Designing a nanobody against a Paenibacillus acyl carrier protein

The target is an acyl carrier protein from Paenibacillus: MSNTLLAEITAYIVKLTGEEGLEPSDHLFESGLLTSLDVLDMISHLENTYGVELTDEDVDIQQFGTIAGLYELVNQKSGERQRNVGV

The starting nanobody, numbered sequentially along its chain, is: QVQLVESGGGLVQAGDSLRLACAASGITDDIFYIGWFRQAPGKEREYIARIYWVNGSTYYADSVKGRYTISRDNAKNTAYLQMNSLKPEDTANYYCAAAVSLSRPTSEEEYDYWGQGTQVTVSS

Modelled complex:
């Protein structure tokens, strides 16, 4: 059972928070592990690492506030980008 | 397509230990959780343990906490259930299950793939 994208996003969040026991649905902001000061770093990291562009609508606490939400967001944005390029 | 195969069941005496294995095969990249369940004759299936595959975080039901340990071997795509200090009431058919959802599963309805089961019988 290997998922490279999920493992990479998890490792990044562990680096930001210092918390290694995180599961994909754990709340990152409500728990106090991350704050609004981390949001710009998170946006920059996802865009630079995965070649995606994030809008204000993409930065939603329900999706941006969990590892699962970040994973799904990167998959959605990467799939849209690859499909548009292949046309 | 995921296949799960349990093994390691058998007949043991009270106080013995037994290790069950759950081997996963097929398209396993999206399996995030492995759970163990058991069903005694005439009873509903009981959720007894879970492991999050990526970091090894675990859950145990109170009925088995301290006696059972779930673990994983990523190289073999296999989860294990170590059962110590077995009692006659642990007699059941044991099932492993896999969840492809990133949401933490808390009930059998949230598990997507199931093994056929392995029988554990504990005599007094």
């Amino acid at each position: 059972m290997s998922n490279t994208l999920l493992a990479e996003i998890t490792a990044y969040i562990v680096k930001l928070t210092g918390e290694e026991g995180l599961e994909p649905s754990d709340h990152l902001f409500e728990s106090g592990l991350l704050t609004s000061l981390d949001v710009l770093d998170m946006i920059s990291h996802l865009e630079n690492t995965y070649g995606v562009e994030l809008t204000d609508e993409d930065v939603d606490i329900q999706q941006f506030g969990t590892i699962a939400g970040l994973y799904e967001l990167v998959n959605q944005k990467s799939g849209e980008r690859q499909r548009n390029v292949g046309v | 397509q995921v296949q799960l195969v349990e093994s390691g069941g058998g007949l043991v005496q009270a106080g013995d230990s037994l290790r069950l294995a759950c081997a996963a095969s097929g398209i396993t990249d999206d399996i995030f959780y492995i759970g163990w369940f058991r069903q005694a004759p005439g009873k509903e299936r009981e959720y007894i343990a879970r492991i999050y595959w990526v970091n090894g975080s675990t859950y145990y039901a109170d009925s088995v906490k301290g006696r059972y340990t779930i673990s994983r071997d990523n190289a073999k795509n296999t989860a294990y259930l170590q059962m110590n200090s077995l009692k006659p009431e642990d007699t059941a058919n044991y099932y492993c299950a896999a969840a492809v959802s990133l949401s933490r599963p808390t009930s059998e309805e949230e598990y997507d793939y199931w093994g056929q089961g392995t029988q554990v019988t504990v005599s007094s």

All structures here are modeled, and every effect on binding is a prediction drawn from them, not a measurement.

In the binder's CDR1 loop, Tyr33 hydrogen-bonds to and rests against target Glu23, while Ile34 lies against target Met1. Does binding survive Y33R+I34L intact?

Prediction: No, it weakens sharply, and the model finds no reliable way to dock the variant. Arginine might seem a natural partner for glutamate, but opposite charges help only if the geometry suits them. Either mutation could be responsible, and the starting design remains the running best.

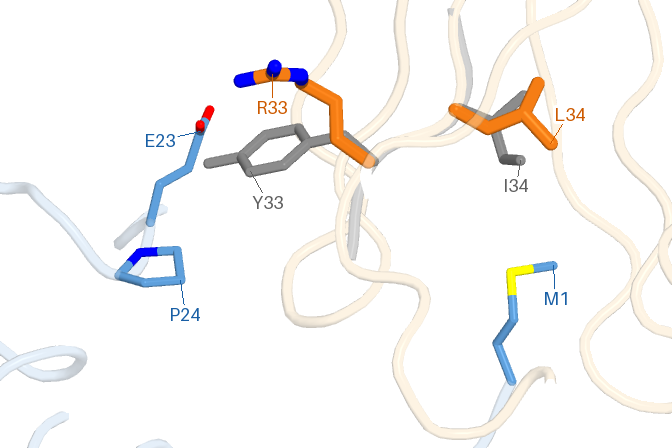
Y33R+I34L laid onto the earlier design's pose near target Met1, Glu23 and Pro24, with old side chains gray, new ones orange and target residues blue. These views use one predicted model apiece and draw its polar contacts as dashes; the text counts only contacts that most of the models share.

Binder Phe32 in CDR1 packs against target Asn3 and Leu6, and Tyr52 in CDR2 against target Glu23 and Pro24. Is the F32A+Y52F variant worse at binding the target than the running best?

Prediction: No, it is better, and becomes the running best. Ala32 only grazes target Leu6, while Phe52 adds Leu6 to its earlier partners. Binder Tyr33 keeps its hydrogen bond but loses its packing. Removing one ring may let the other settle against the leucine, though neither mutation is tested alone.

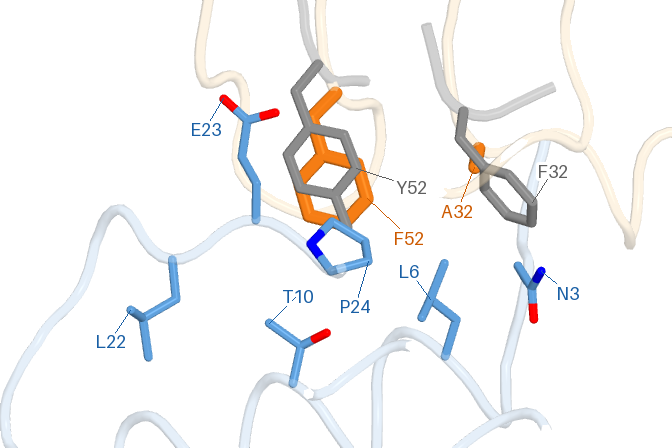
F32A+Y52F beside target Asn3, Leu6, Glu23 and Pro24.

Binder Ser57 in CDR2 touches target Glu23. Arg104 in CDR3 lies along the same glutamate, forms salt bridges with it and target Asp26, and hydrogen-bonds to target Ser25. Is the S57N+R104Q variant worth pursuing for binding?

Prediction: No, it binds worse. Asn57 hydrogen-bonds to target Glu23 and the Gly21 backbone, Gln104 touches Glu23 and hydrogen-bonds to Asp26, and binder Arg50 picks up a salt bridge to Glu23. These gains may not repay the loss of a positive charge serving both acids.

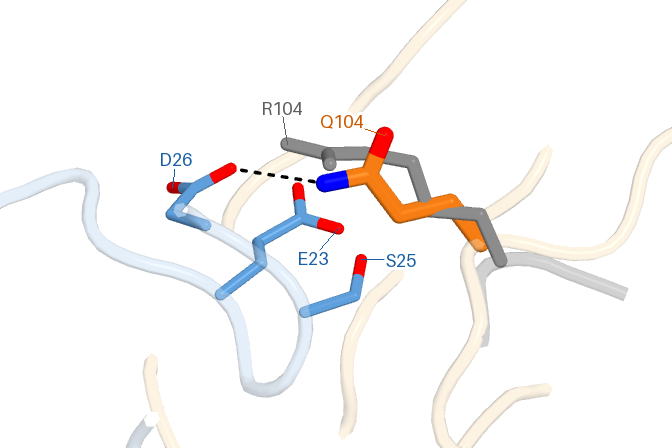
R104Q beside target Glu23, Ser25 and Asp26.

Binder Tyr33 hydrogen-bonds to target Glu23, which binder Ser57 also touches. Does Y33F+S57N weaken or strengthen binding to the target?

Prediction: It weakens binding. Phe33 merely brushes target Glu23 and Pro24, although Asn57 and binder Arg50 both bond to the glutamate. The missing tyrosine hydroxyl is a plausible cause, but S57N appears in both this variant and the previous one and may carry its own cost.

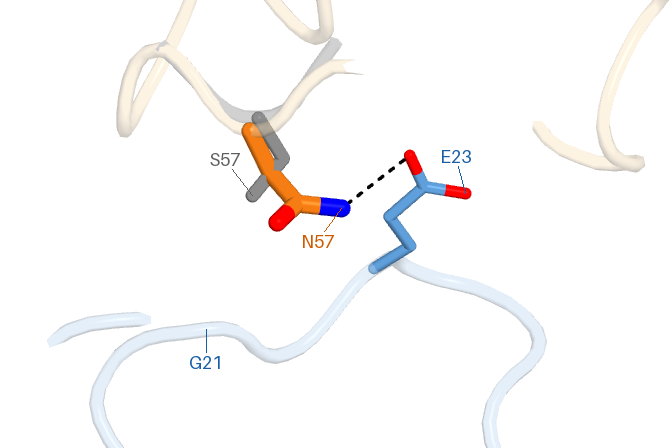
S57N beside target Gly21 and Glu23.

Binder Asp30 in CDR1 now just skims target Asn3 and Tyr71, while Phe52 sits against target Leu6, Glu23 and Pro24. Is binding to the target enhanced by the D30N+F52Y variant?

Prediction: No, it is essentially unaltered, so the running best stands. Asn30 stays marginal, and Tyr52 keeps the ring's contacts while adding a hydrogen bond to target Thr10. Either ring seems acceptable, which hints that F32A mattered more in the earlier gain.

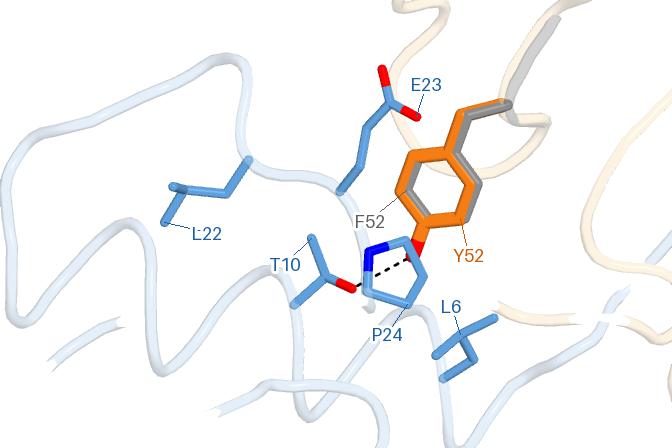
F52Y beside target Leu6, Thr10, Glu23 and Pro24.

Binder Trp53 in CDR2 leans on target Met1 and hydrogen-bonds to its backbone. Does binding survive W53R intact?

Prediction: No, it weakens. Arg53 loses Met1 and makes only a glancing contact with target Asn3. A flexible, charged side chain is probably a poor companion for the greasy methionine.

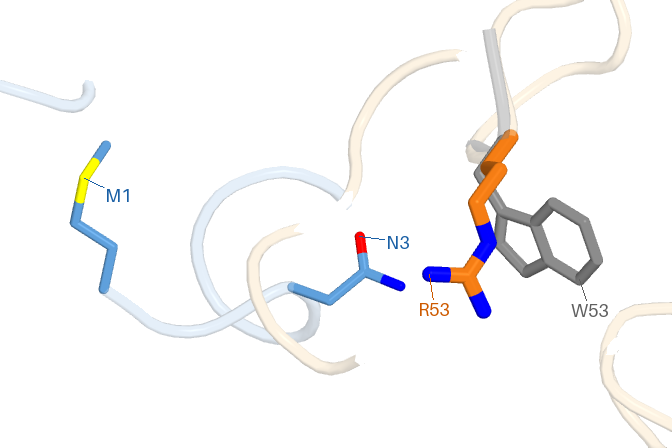
W53R beside target Met1 and Asn3.

Binder Phe52 covers target Leu6, Glu23 and Pro24, and binder Arg104 engages target Glu23, Ser25 and Asp26. Is the F52L+R104L variant worse at binding the target than the running best?

Prediction: Yes, it is much worse, with no dependable bound arrangement. Leucine offers neither a flat ring at 52 nor a charge for the acids at 104, and either loss could matter.

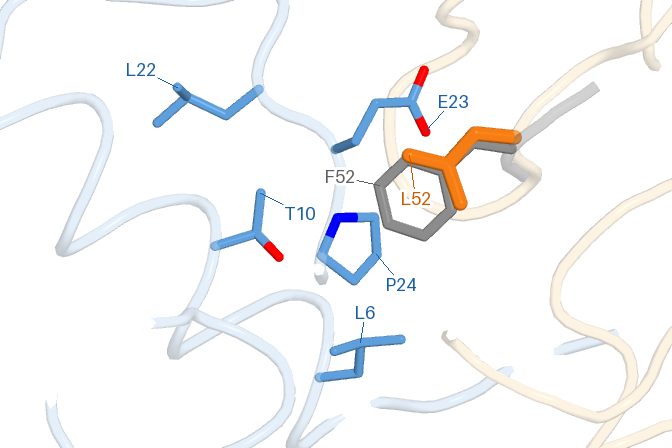
F52L beside target Leu6, Glu23 and Pro24.

Binder Thr28 and Ile31, both in CDR1, rest against target Met1. Is the T28Q+I31T variant worth pursuing for binding?

Prediction: No, it binds worse. Neither new residue holds a lasting contact with the target. Both are more polar than those they replace, so the pair probably strips nonpolar cover from the methionine.

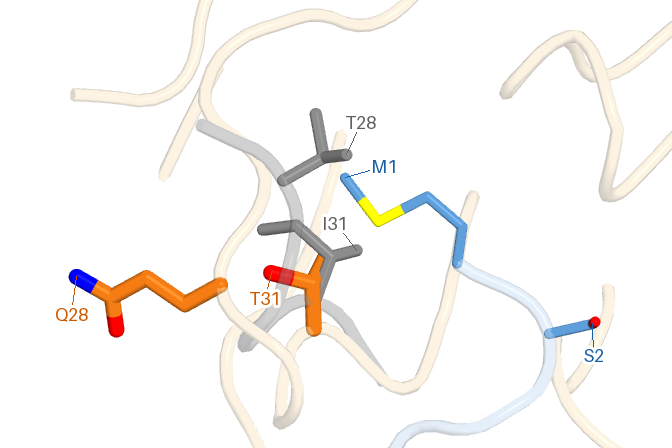
T28Q+I31T beside target Met1 and Ser2.

Binder Tyr33 still offers its hydrogen bond to target Glu23. Does Y33M weaken or strengthen binding to the target?

Prediction: It weakens binding greatly, leaving no trustworthy model of the complex. This single mutation shows that the position matters in its own right. Methionine lacks both the hydroxyl and the rigid ring, and the milder loss in the Phe33 variant suggests that the ring contributes too.

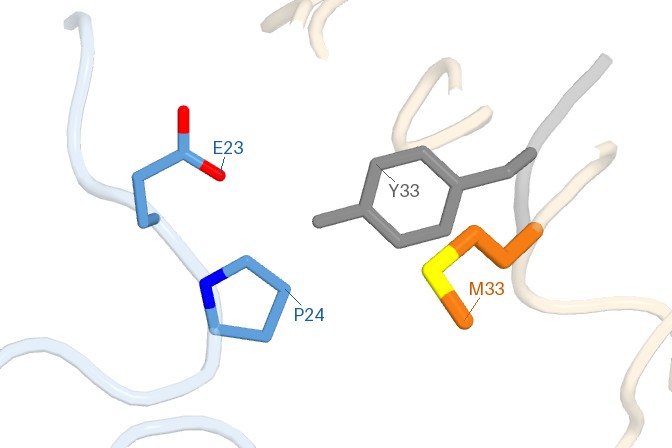
Y33M beside target Glu23 and Pro24.

Binder Trp53 meets both the side chain and the backbone of target Met1. Is binding to the target enhanced by the W53Y variant?

Prediction: No, it is diminished. Tyr53 still packs against Met1, but the hydrogen bond is gone. Tyrosine may keep much of tryptophan's bulk without reproducing its fit, so being aromatic is not enough.

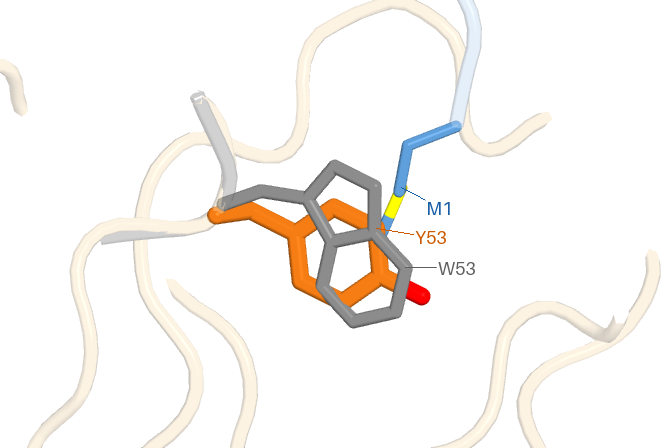
W53Y beside target Met1.

Binder Ile31 and Ile34 both press on target Met1. Does binding survive I31R+I34L intact?

Prediction: No, it weakens severely, and the variant cannot be placed with confidence. A charge beside the methionine could be unfavorable, as could leucine's different branching. I34L also appeared in an earlier large loss, but again with a partner, so the blame cannot be divided.

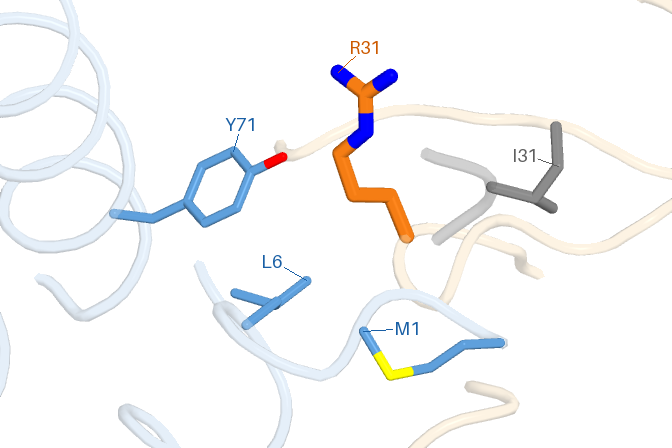
I31R beside target Met1, Leu6 and Tyr71.

Binder Ala32 has only a light touch on target Leu6. Is the A32M variant worse at binding the target than the running best?

Prediction: Yes, it is worse. Yet Met32 packs against Leu6, and binder Asp29, Tyr33 and Leu102 gain contacts with target Ser2, Glu23 and Glu72, respectively. The contacts do not explain the loss, though extra bulk may strain the loop.

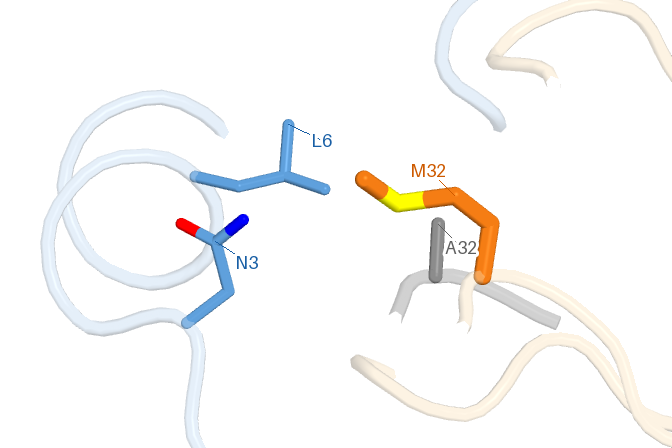
A32M beside target Asn3 and Leu6.

Binder Phe52 shares target Leu6 and Pro24 with Leu102 in CDR3, which also reaches target Ala68 and Tyr71. Is the F52V+L102Q variant worth pursuing for binding?

Prediction: No, it binds far worse, and no convincing complex emerges. Shrinking one side chain and making the other polar probably undermines the same hydrophobic patch from two sides.

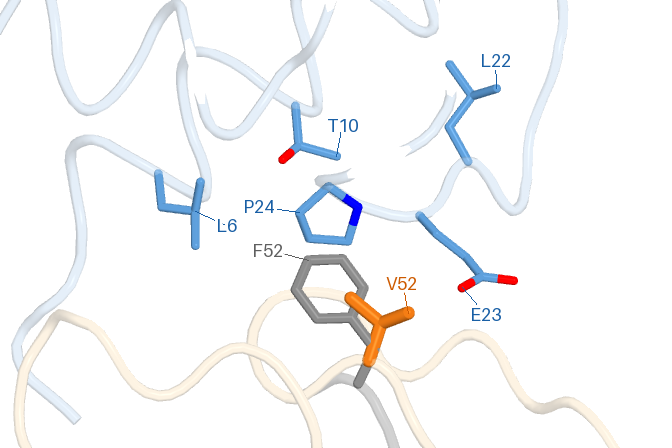
F52V beside target Leu6, Glu23 and Pro24.

Binder Asp29 in CDR1 hydrogen-bonds through its backbone to target Asn3, and binder Ala32 grazes target Leu6. Does D29F+A32L weaken or strengthen binding to the target?

Prediction: It weakens binding markedly. Phe29 loses the bond and scarcely reaches target Ser2 and Asn3. Leu32 packs against Leu6, while binder Ser57 and Leu102 add contacts with target Gly21 and Glu72. The lost bond may matter, and the result again fits a preference for a small residue at 32.

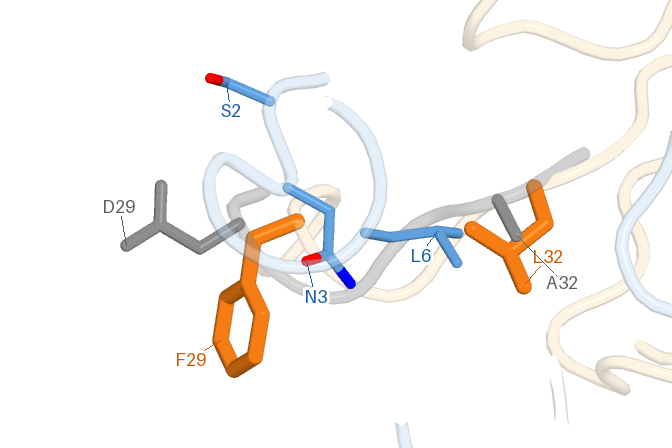
D29F+A32L beside target Ser2, Asn3 and Leu6.

Binder Val54 in CDR2 nestles against Leu6, Ala7 and Thr10 on a target helix, with binder Phe52 sharing Leu6. Is binding to the target enhanced by the F52A+V54F variant?

Prediction: No, it is greatly diminished, with no credible docking. Moving the ring two positions along may leave a hole at 52 and crowd the helix at 54.

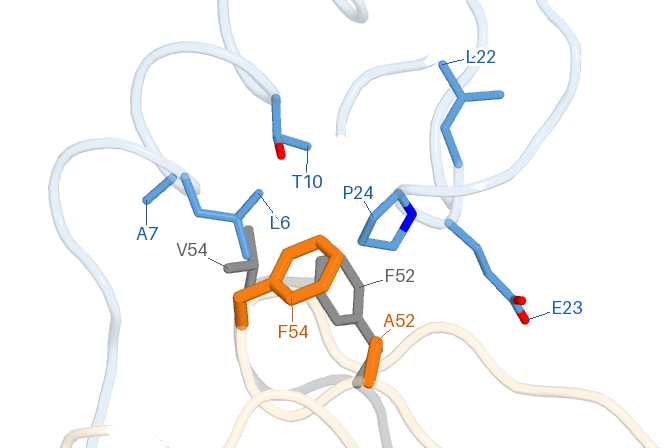
F52A+V54F beside target Leu6, Ala7, Thr10, Glu23 and Pro24.

Binder Leu102 spans target Leu6, Pro24, Ala68 and Tyr71. Does binding survive L102V intact?

Prediction: No, it weakens a great deal. Val102 touches all the same residues, so the contacts alone give no explanation. Valine is shorter and branches nearer the backbone, and may fill this hydrophobic site less snugly.

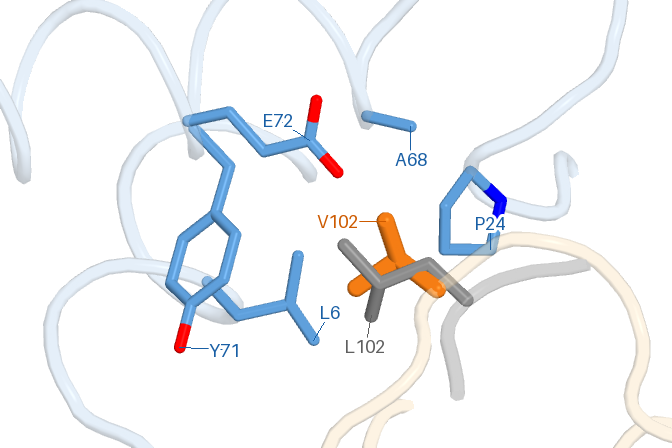
L102V beside target Leu6, Pro24, Ala68 and Tyr71.

Binder Ser103 in CDR3 makes only faint contact with target Ser25. Is the S103Y variant worse at binding the target than the running best?

Prediction: No, it is better, and takes over as the running best. Tyr103 lies against target Ser25 and Ala68 and hydrogen-bonds to target Glu72. The ring appears to cover surface that serine left unused, while carrying a hydroxyl out to the acid.

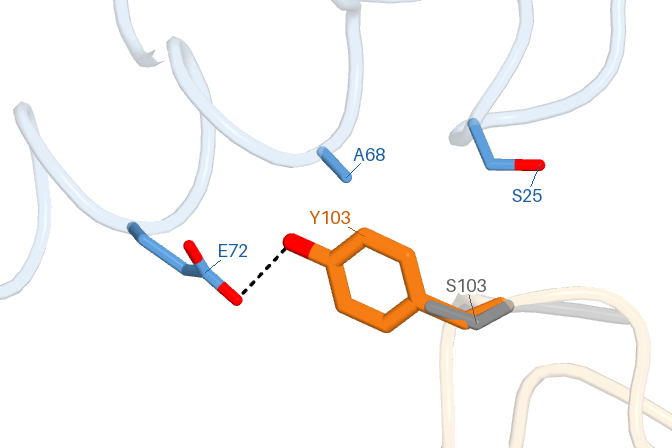
S103Y beside target Ser25, Ala68 and Glu72.

Binder Phe52 rests on target Leu6, Glu23 and Pro24, and binder Trp53 now simply packs against target Met1. Is the F52Y+W53V variant worth pursuing for binding?

Prediction: Yes, it binds better, and both mutations enter the running best. Tyr52 adds its hydrogen bond to target Thr10, and Val53 keeps contact with Met1. Binder framework residue Asn74 now packs against Met1 and bonds to it backbone to backbone, while binder Ile31 trades Met1 for a backbone hydrogen bond to target Asn3. The compact valine may let the target's N-terminus settle against the framework. An earlier variant containing F52Y made little difference, which points toward W53V without isolating it.

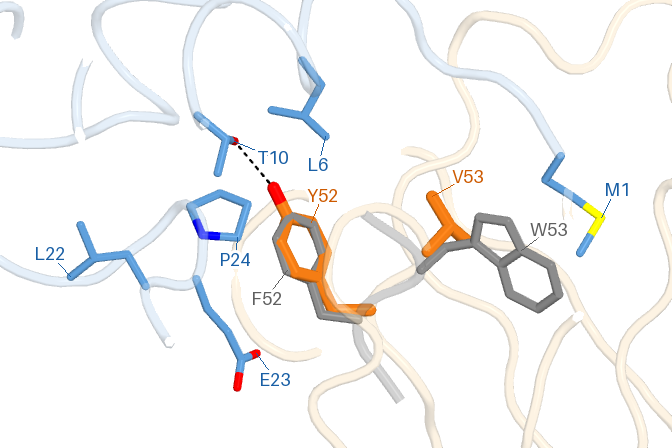
F52Y+W53V beside target Met1, Leu6, Thr10, Glu23 and Pro24.

Binder Ile31 has its backbone bond to target Asn3, and binder Val54 fits against target Leu6, Ala7 and Thr10. Does I31R+V54L weaken or strengthen binding to the target?

Prediction: It weakens binding drastically, and the model cannot settle on a complex. Leucine may be too long for the space beside the helix, but I31R also featured in an earlier large loss, so the cause stays open.

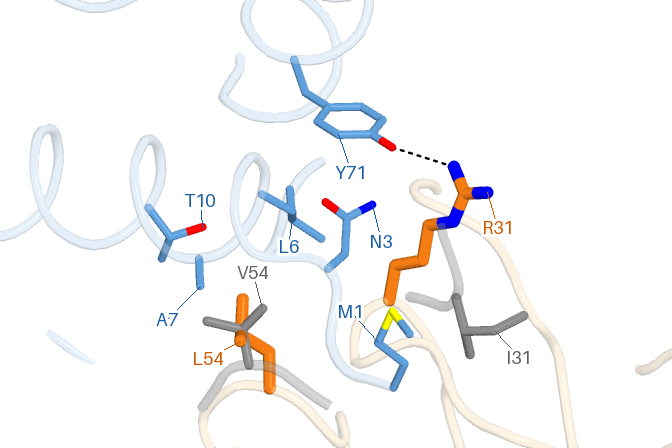
I31R+V54L beside target Met1, Asn3, Leu6, Ala7 and Thr10.

The best design overall carries F32A+W53V+S103Y, with position 52 back at its original tyrosine. It is predicted to bind far better than the starting nanobody, through a confidently modeled interface.

Its sequence is: QVQLVESGGGLVQAGDSLRLACAASGITDDIAYIGWFRQAPGKEREYIARIYVVNGSTYYADSVKGRYTISRDNAKNTAYLQMNSLKPEDTANYYCAAAVSLYRPTSEEEYDYWGQGTQVTVSS

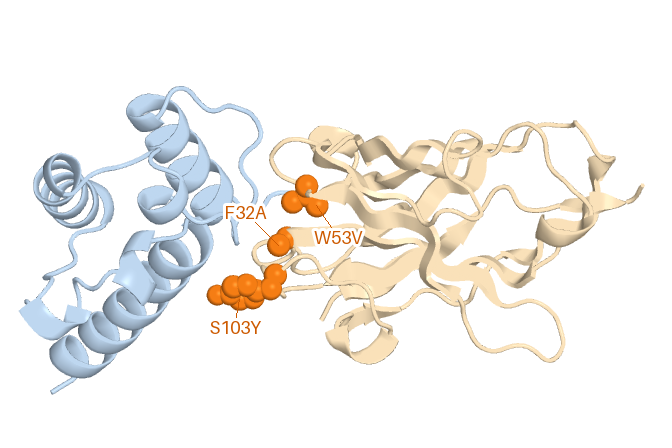
The whole final complex, with the target pale blue, the binder pale orange and side chains that differ from the start as orange spheres.

What, then, does this target want from a binder? The predictions favor close nonpolar packing around target Leu6 and Pro24, supplied by an aromatic ring at binder position 52 and leucine at 102, with valine at 54 against the helix and a small residue at 32. For the target's acids, they favor binder Tyr33 bonding to Glu23, Arg104 bridging Glu23 and Asp26, and Tyr103 reaching Glu72. Target Met1 is best accommodated by binder Ile34, Val53 and the framework's Asn74 and Asn77, while the backbones of binder Asp29 and Ile31 hold target Asn3.

The predictions argue against bulk at binder position 32, replacing Tyr33, arginine or tyrosine at 53, and shortening Leu102. Less certainly, since these mutations come only in pairs, they discourage losing the ring at 52 or the charge at 104, enlarging 54, and placing arginine at 31, leucine at 34 or asparagine at 57. Throughout, they appear to reward a side chain's fit more than the mere addition of contacts.